Interviewer: The target is a DUF503 domain-containing protein from Chloroflexota.

Target sequence: MYVSGVTIRFSIKWSKSLKDKRSFTNSFKKKLQSKFNISISEIDDIDSIKFAHFGIVTTASSYKIISNRINKIYEYLNKSYLEAEMIKLEKFDLS

Starting nanobody, numbered sequentially along the chain: QVQLVESGGGLVQAGGSLRLSCAASGSNISLSVVGWYRQAPGKQRELVAAILFFNATAYADSVKGRFTISRDNAKNTVYLQMNSLKPGDTAVYYCNLVEFKYGGPSNYWGQGTQVTVSS

Modelled complex:
């Protein structure tokens, strides 16, 4: 069994309230969960109006499967997601 | 300052049960990912159970249906309930916590607890 993930931090320059931030964070979580088999949560910046910091975790029985999924998530985040400025992106492993 | 203390190991007959505990201090387990690993003599350490965000869980095939991982946020403790134990489950069991602070994940390990299953 393998556990791997990605952490990502966004700057949400257009956000002027916690309601604005929540709209962004709910939308991001829903989009990512709809595309990938993952567990996702805010891990920092919880009270920030302008920043959101997520942990994204996935599991698989095969290194090939989990490695490919992490690479696809990484590529999606780098190339396809434009709703906020990505200011930090890191991969991690448990195993 | 994160510290993990495993307990609940011991000697048990095949078919028996044990509950391992991993008590954490210096970190909030509700915002963490926690795994139980085991290492038998002469073998590589293997991940057997993990608890993720919102209590999502994953298990190695060798323990699925027999082991249950859970956490108690009030006690800041993660448990591994081990049922229908087999001699092949004999190992040192370690908990590992991934803490997500200051923009980066950090891994912390406990010292381990011995589980011995006699036939």
């Amino acid at each position: 069994m393998y556990v791997s993930g990605v952490t990502i931090r966004f700057s949400i320059k257009w956000s002027k309230s916690l309601k604005d931030k929540r709209s962004f964070t709910n939308s991001f979580k829903k989009k990512l969960q709809s595309k990938f088999n993952i567990s996702i949560s805010e891990i920092d910046d919880i009270d920030s109006i302008k920043f959101a910091h997520f942990g994204i975790v996935t599991t698989a029985s095969s290194y090939k499967i989990i490695s490919n999924r992490i690479n696809k998530i990484y590529e999606y985040l780098n190339k396809s997601y434009l709703e906020a400025e990505m200011i930090k992106l890191e991969k991690f492993d448990l195993s | 300052q994160v510290q993990l203390v495993e307990s609940g190991g011991g000697l048990v007959q095949a078919g028996g049960s044990l509950r391992l505990s991993c008590a954490a201090s210096g970190s909030n387990i509700s915002l963490s990912v926690v795994g139980w690993y085991r290492q038998a003599p002469g073998k590589q350490r293997e991940l057997v159970a993990a608890i993720l965000f919102f209590n999502a869980t994953a298990y190695a095939d060798s323990v699925k249906g027999r082991f249950t991982i859970s956490r108690d946020n009030a006690k800041n403790t993660v448990y591994l309930q081990m049922n229908s134990l087999k001699p092949g489950d004999t190992a040192v069991y370690y908990c590992n916590l991934v803490e997500f602070k200051y923009g980066g994940p950090s891994n912390y390990w406990g010292q381990g607890t011995q589980v011995t299953v006699s036939s």

Designer: The structures and binding outcomes here are model predictions, so experiments could tell a different story.

Interviewer: Would a design with the binder's Phe100 to Asn outcompete the starting nanobody?

Designer: No, it is predicted to lose. In CDR3, Phe100 rests against the target's Thr7, Ile43 and Phe92. Asn keeps the first two but loses Phe92, which suggests a small polar side chain covers this largely hydrophobic patch poorly.

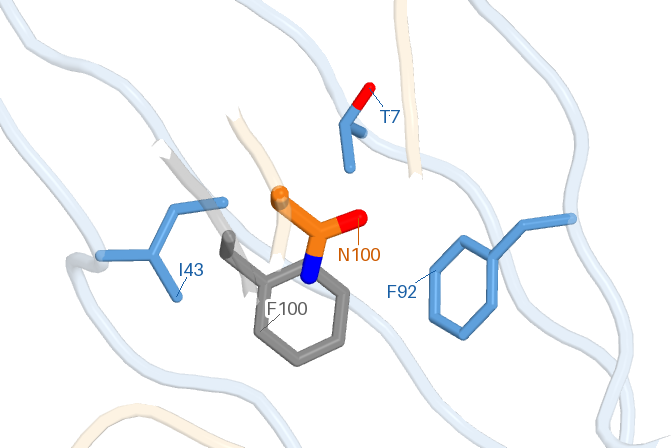
Phe100 to Asn beside Thr7, Ile43 and Phe92, with the old side chain gray, the new one orange and target residues blue. Throughout, dashed lines are the polar contacts of just the one model drawn; the description keeps to bonds found in a majority of the models.

Interviewer: If we swap in Asn107 to His, does the binder hold on any differently?

Designer: Not really, by the prediction. This CDR3 Asn only grazes the target's Asp93 and Leu94. His packs against Leu94 and hydrogen-bonds to the Asp93 backbone, yet those contacts bring no clear gain.

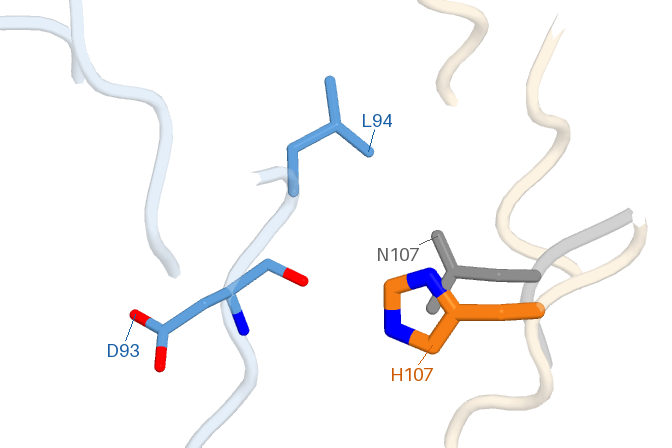
Asn107 to His, with the target's Asp93 and Leu94.

Interviewer: What is the impact of Tyr59 to Ile, in CDR2?

Designer: Predicted binding strength is about the same. Both side chains merely brush the target's Met1, so the ring seems to contribute little.

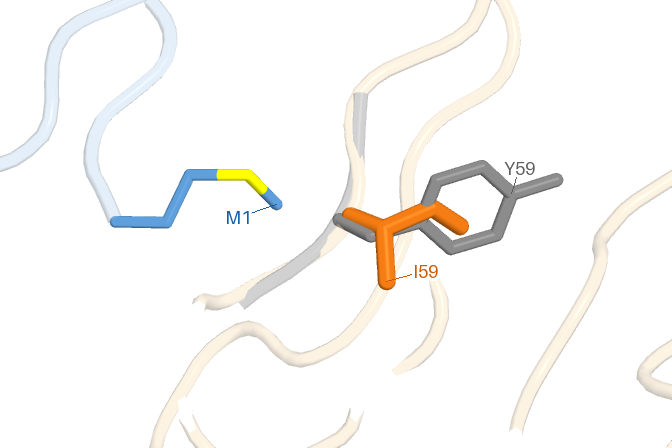
Tyr59 to Ile, with the target's Met1.

Interviewer: What is your best estimate for Tyr59 to Leu together with Phe100 to Tyr?

Designer: Binding weakens greatly, by this estimate, and no reliable bound arrangement emerges. Since position 59 accepts Ile, I suspect the added hydroxyl at 100, which may fit badly near the target's Ile43 and Phe92. The pairing leaves that unproven.

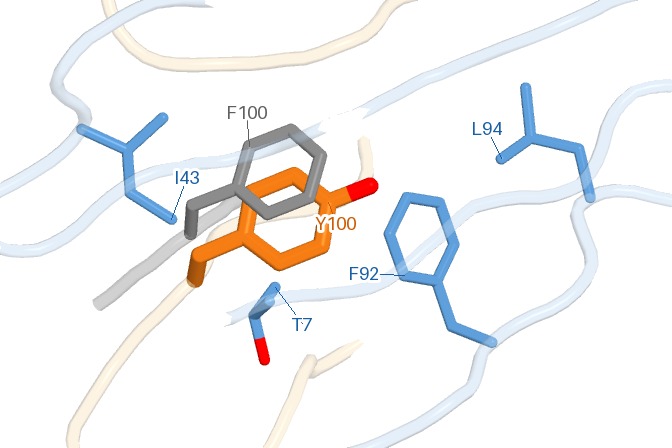
Phe100 to Tyr, with the target's Thr7, Ile43, Phe92 and Leu94.

Interviewer: With Tyr59 to Asn, would the binder hold the target more firmly?

Designer: No, about as firmly as before, in the model. Asn also just skims the target's Met1, so this peripheral position appears to accept polar and nonpolar residues alike.

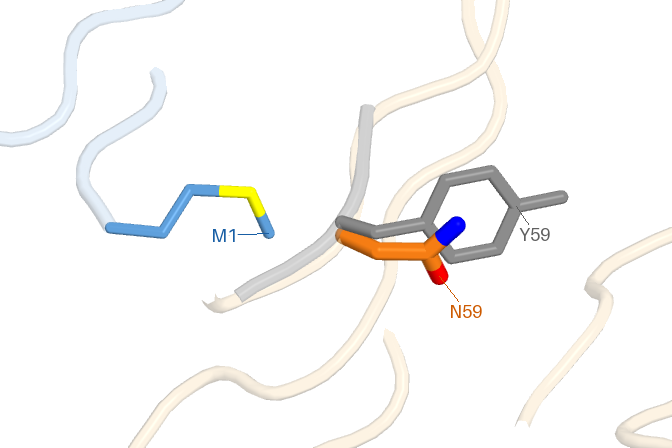
Tyr59 to Asn, with the target's Met1.

Interviewer: Can Phe53 to Tyr plus Tyr102 to Leu be regarded as beneficial?

Designer: No, the pair is predicted to be detrimental. In CDR2, Phe53 lies across the target's Ser39, Ile40, Ser41, Ile43, Gly55 and Val57, with a backbone hydrogen bond to Ser39. Tyr keeps all of that. In CDR3, Leu102 trades glancing contact with the target's Asp44 and Lys88 for packing against Arg9 and a backbone hydrogen bond to Lys88. These contacts don't explain the loss, and either mutation could be responsible.

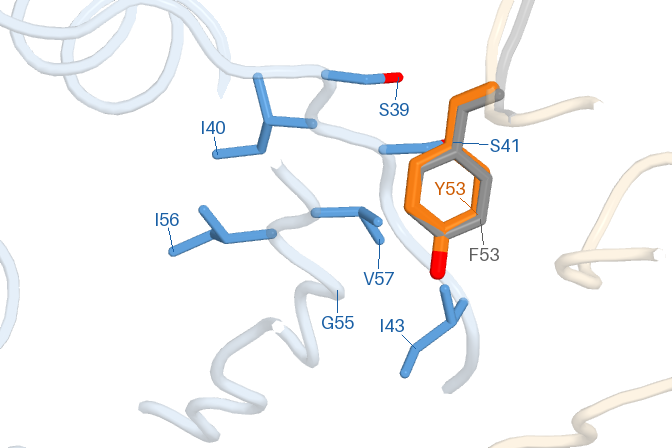
Phe53 to Tyr, with the target's Ser39 to Ser41, Ile43 and Gly55 to Val57.

Interviewer: Would Phe53 to Tyr combined with Phe100 to Lys outcompete the running best?

Designer: No, it is expected to lose badly, and the model cannot place the binder with confidence. Lys may bring a charge into the hydrophobic patch Phe100 covers, though Tyr53 could share the blame.

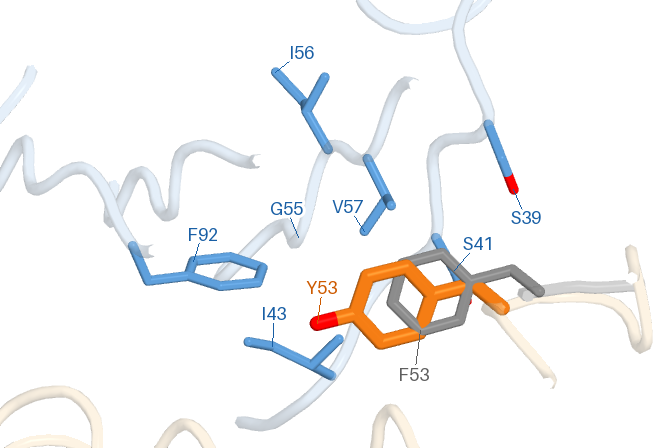
Phe53 to Tyr, with target residues including Ser39, Ile43, Val57 and Phe92.

Interviewer: If we swap in Val33 to Thr, does the hold change?

Designer: Yes, the predicted hold drops sharply, leaving no dependable pose. Val33, in CDR1, sits against the target's Leu94. Thr has nearly the same shape but replaces a methyl with a hydroxyl, so polarity is the likely problem.

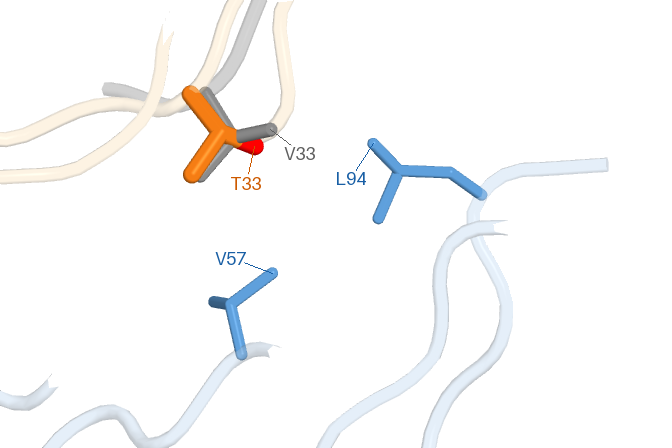
Val33 to Thr, with the target's Val57 and Leu94.

Interviewer: What does Asn107 to Gln do to binding strength?

Designer: Predicted strength increases, and this design becomes the running best. One extra methylene turns a faint touch into packing against the target's Leu94. Reach may help, but His also packs there without a gain, so contacts alone don't explain Gln's advantage.

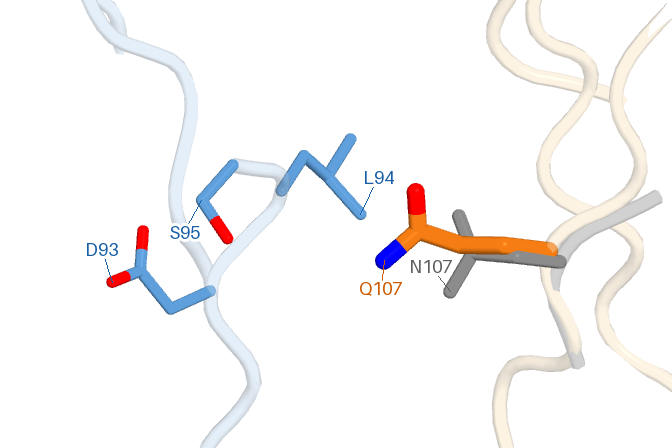
Asn107 to Gln, with the target's Asp93, Leu94 and Ser95.

Interviewer: With Gln107 in place, does Phe53 to His strengthen, weaken or preserve binding?

Designer: It weakens it greatly, by this estimate, with no trustworthy complex. His is smaller and more polar than Phe, and probably a poor cover for the target strands around Ile43, Gly55 and Val57.

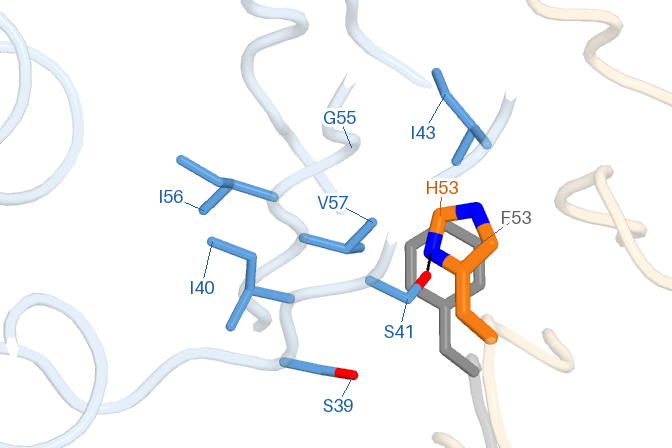
Phe53 to His, with the target's Ser39 to Ser41, Ile43 and Gly55 to Val57.

Interviewer: Would Phe53 to Trp make the binder hold more firmly?

Designer: Yes, more firmly, the model predicts, so Trp53 joins Gln107 in the running best. It lies on the same target residues as Phe, though the backbone hydrogen bond to Ser39 is gone. Glycine has no side chain, so Gly55 plausibly leaves room that the broader ring fills better.

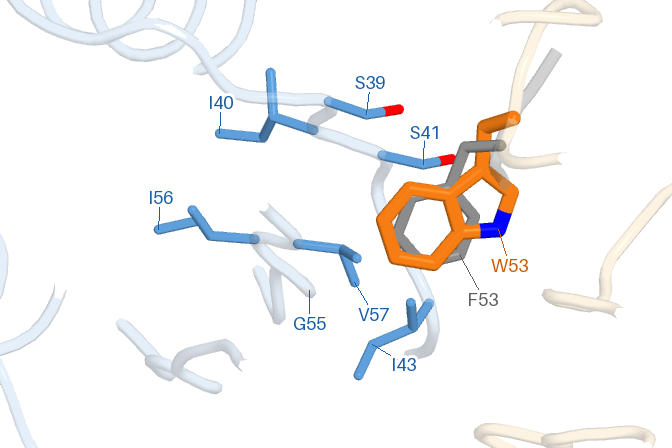
Phe53 to Trp, with the target's Ser39 to Ser41, Ile43 and Gly55 to Val57.

Interviewer: Is Tyr59 to Met beneficial for engaging the target?

Designer: No, it is predicted to be inconsequential. Even this long, flexible side chain makes only marginal contact with the target's Met1, so Tyr59 stays.

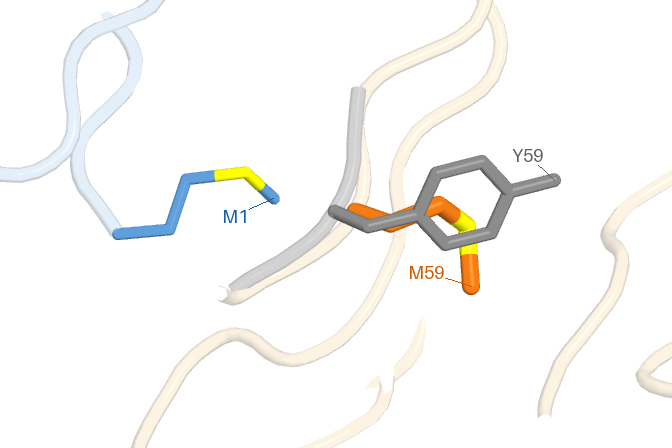
Tyr59 to Met, with the target's Met1.

Interviewer: Would Ala50 to Arg with Pro105 to Arg outcompete the running best?

Designer: No, it is predicted to fall far behind, without a convincing pose. Ala50, in CDR2, lightly touches the target's Met1 and Val3, while Pro105, in CDR3, leans on its Phe92. Both are compact residues facing hydrophobic surfaces, so a long, charged Arg could disrupt either site.

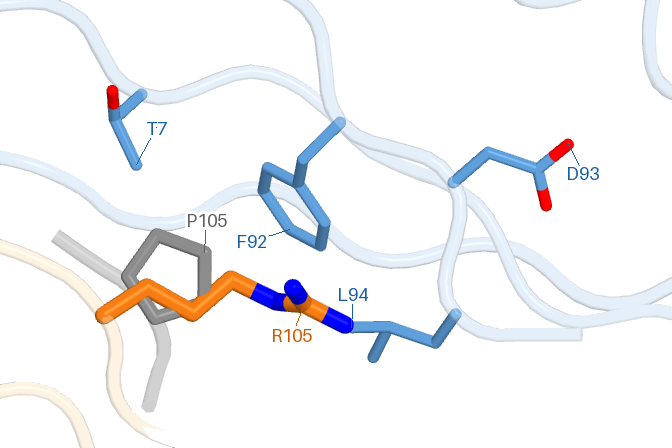
Pro105 to Arg, laid onto the earlier design's pose, with the target's Thr7, Phe92, Asp93 and Leu94.

Interviewer: If we swap in Tyr59 to Val and Pro105 to Gly, does the binder hold differently?

Designer: Yes, it loses much of its modelled hold. Val59 still brushes the target's Met1, but Gly105 loses Phe92 and finds no stable partner. Trp53 gains a backbone hydrogen bond to the target's Ser39 and contact with Ile56, without rescuing the design. Given the tolerance at 59, losing proline's packing and rigidity is the likelier cause, though it isn't isolated.

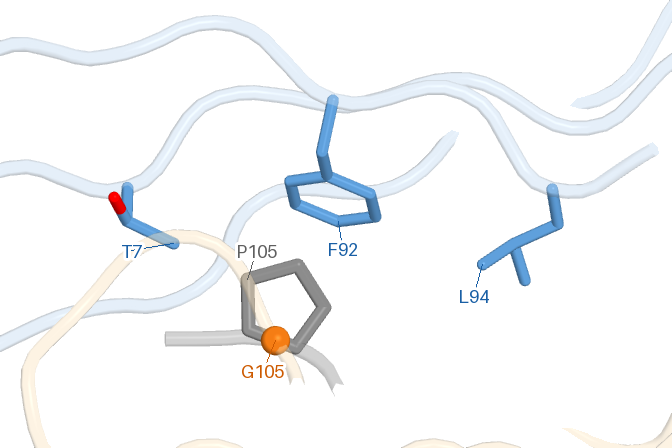
Pro105 to Gly, with the target's Thr7, Phe92 and Leu94.

Interviewer: What is the impact of Ala50 to Val together with Gly104 to Ser?

Designer: Predicted binding strength increases, and both mutations enter the running best. Val50 packs against the target's Val3, which Ala hardly reaches. In CDR3, Ser104 lightly meets the target's Lys88 and Glu90, where Gly has no lasting contact. Better hydrophobic filling, a less flexible loop, or both may account for the gain.

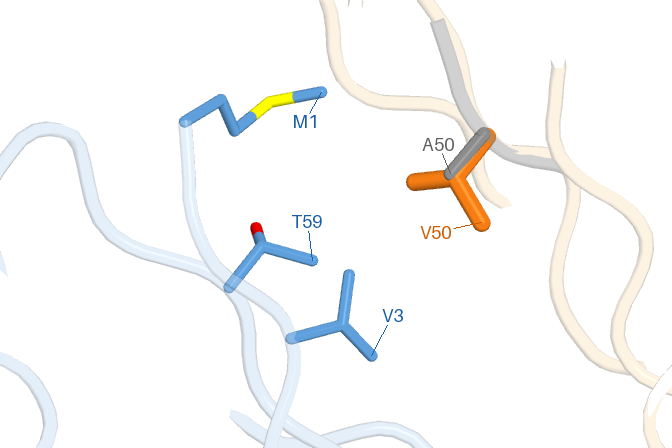
Ala50 to Val, with the target's Met1, Val3 and Thr59.

Interviewer: What is your estimate for Val33 to Glu?

Designer: Binding weakens greatly, by this estimate, and no credible pose remains. In the running best, Val33 only grazes the target's Val57, so lost contact explains little. As with Thr, a polar group seems unwelcome here, perhaps because it would be buried or would disturb the binder's nearby loops.

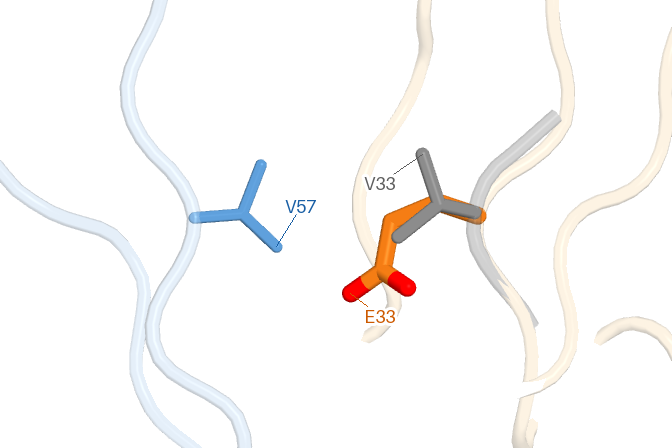
Val33 to Glu, laid onto the earlier design's pose, with the target's Val57.

Interviewer: Which design comes out best overall?

Designer: The one carrying Ala50 to Val, Phe53 to Trp, Gly104 to Ser and Asn107 to Gln. It is predicted to bind far better than the start, with a confidently modelled interface.

Final sequence: QVQLVESGGGLVQAGGSLRLSCAASGSNISLSVVGWYRQAPGKQRELVAVILWFNATAYADSVKGRFTISRDNAKNTVYLQMNSLKPGDTAVYYCNLVEFKYGSPSQYWGQGTQVTVSS

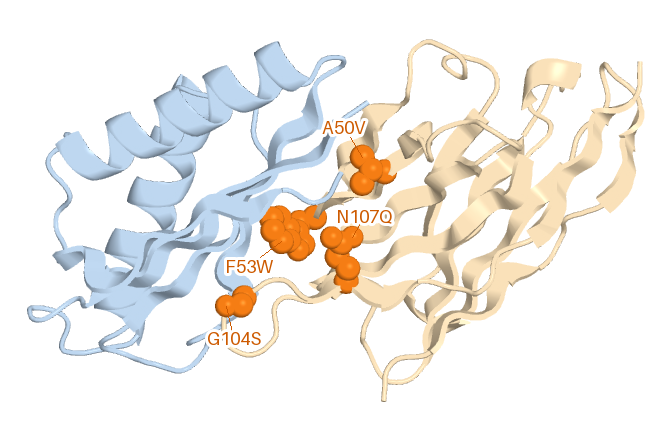
The whole final complex, with the target pale blue, the binder pale orange and side chains that differ from the start as orange spheres.

Interviewer: What does this target want from a binder?

Designer: The predictions favor nonpolar coverage of its strands, with a large hydrophobic ring at binder position 53, preferably Trp, over the target's Ser39 to Ser41, Ile43, Gly55 and Val57. They also favor Phe100 against the target's Thr7, Ile43 and Phe92, Pro105 against Phe92, and a small hydrophobic Val at 33. Val50, against the target's Val3, helps in combination with Ser104.

The target's Leu94 is held by the binder's Gln107 and Val98, with Tyr37 hydrogen-bonding to its backbone. The binder's Leu47, Leu52 and Ala58 add packing, and the Gly103 backbone bonds to the target's His53. Of these, only position 107 is varied here.

Binder position 59 seems to offer little to gain. The predictions argue against polar or charged residues at 33 and 100 and against His at 53. Less certainly, because those mutations come in pairs, they discourage Arg at 50 and replacing Pro105.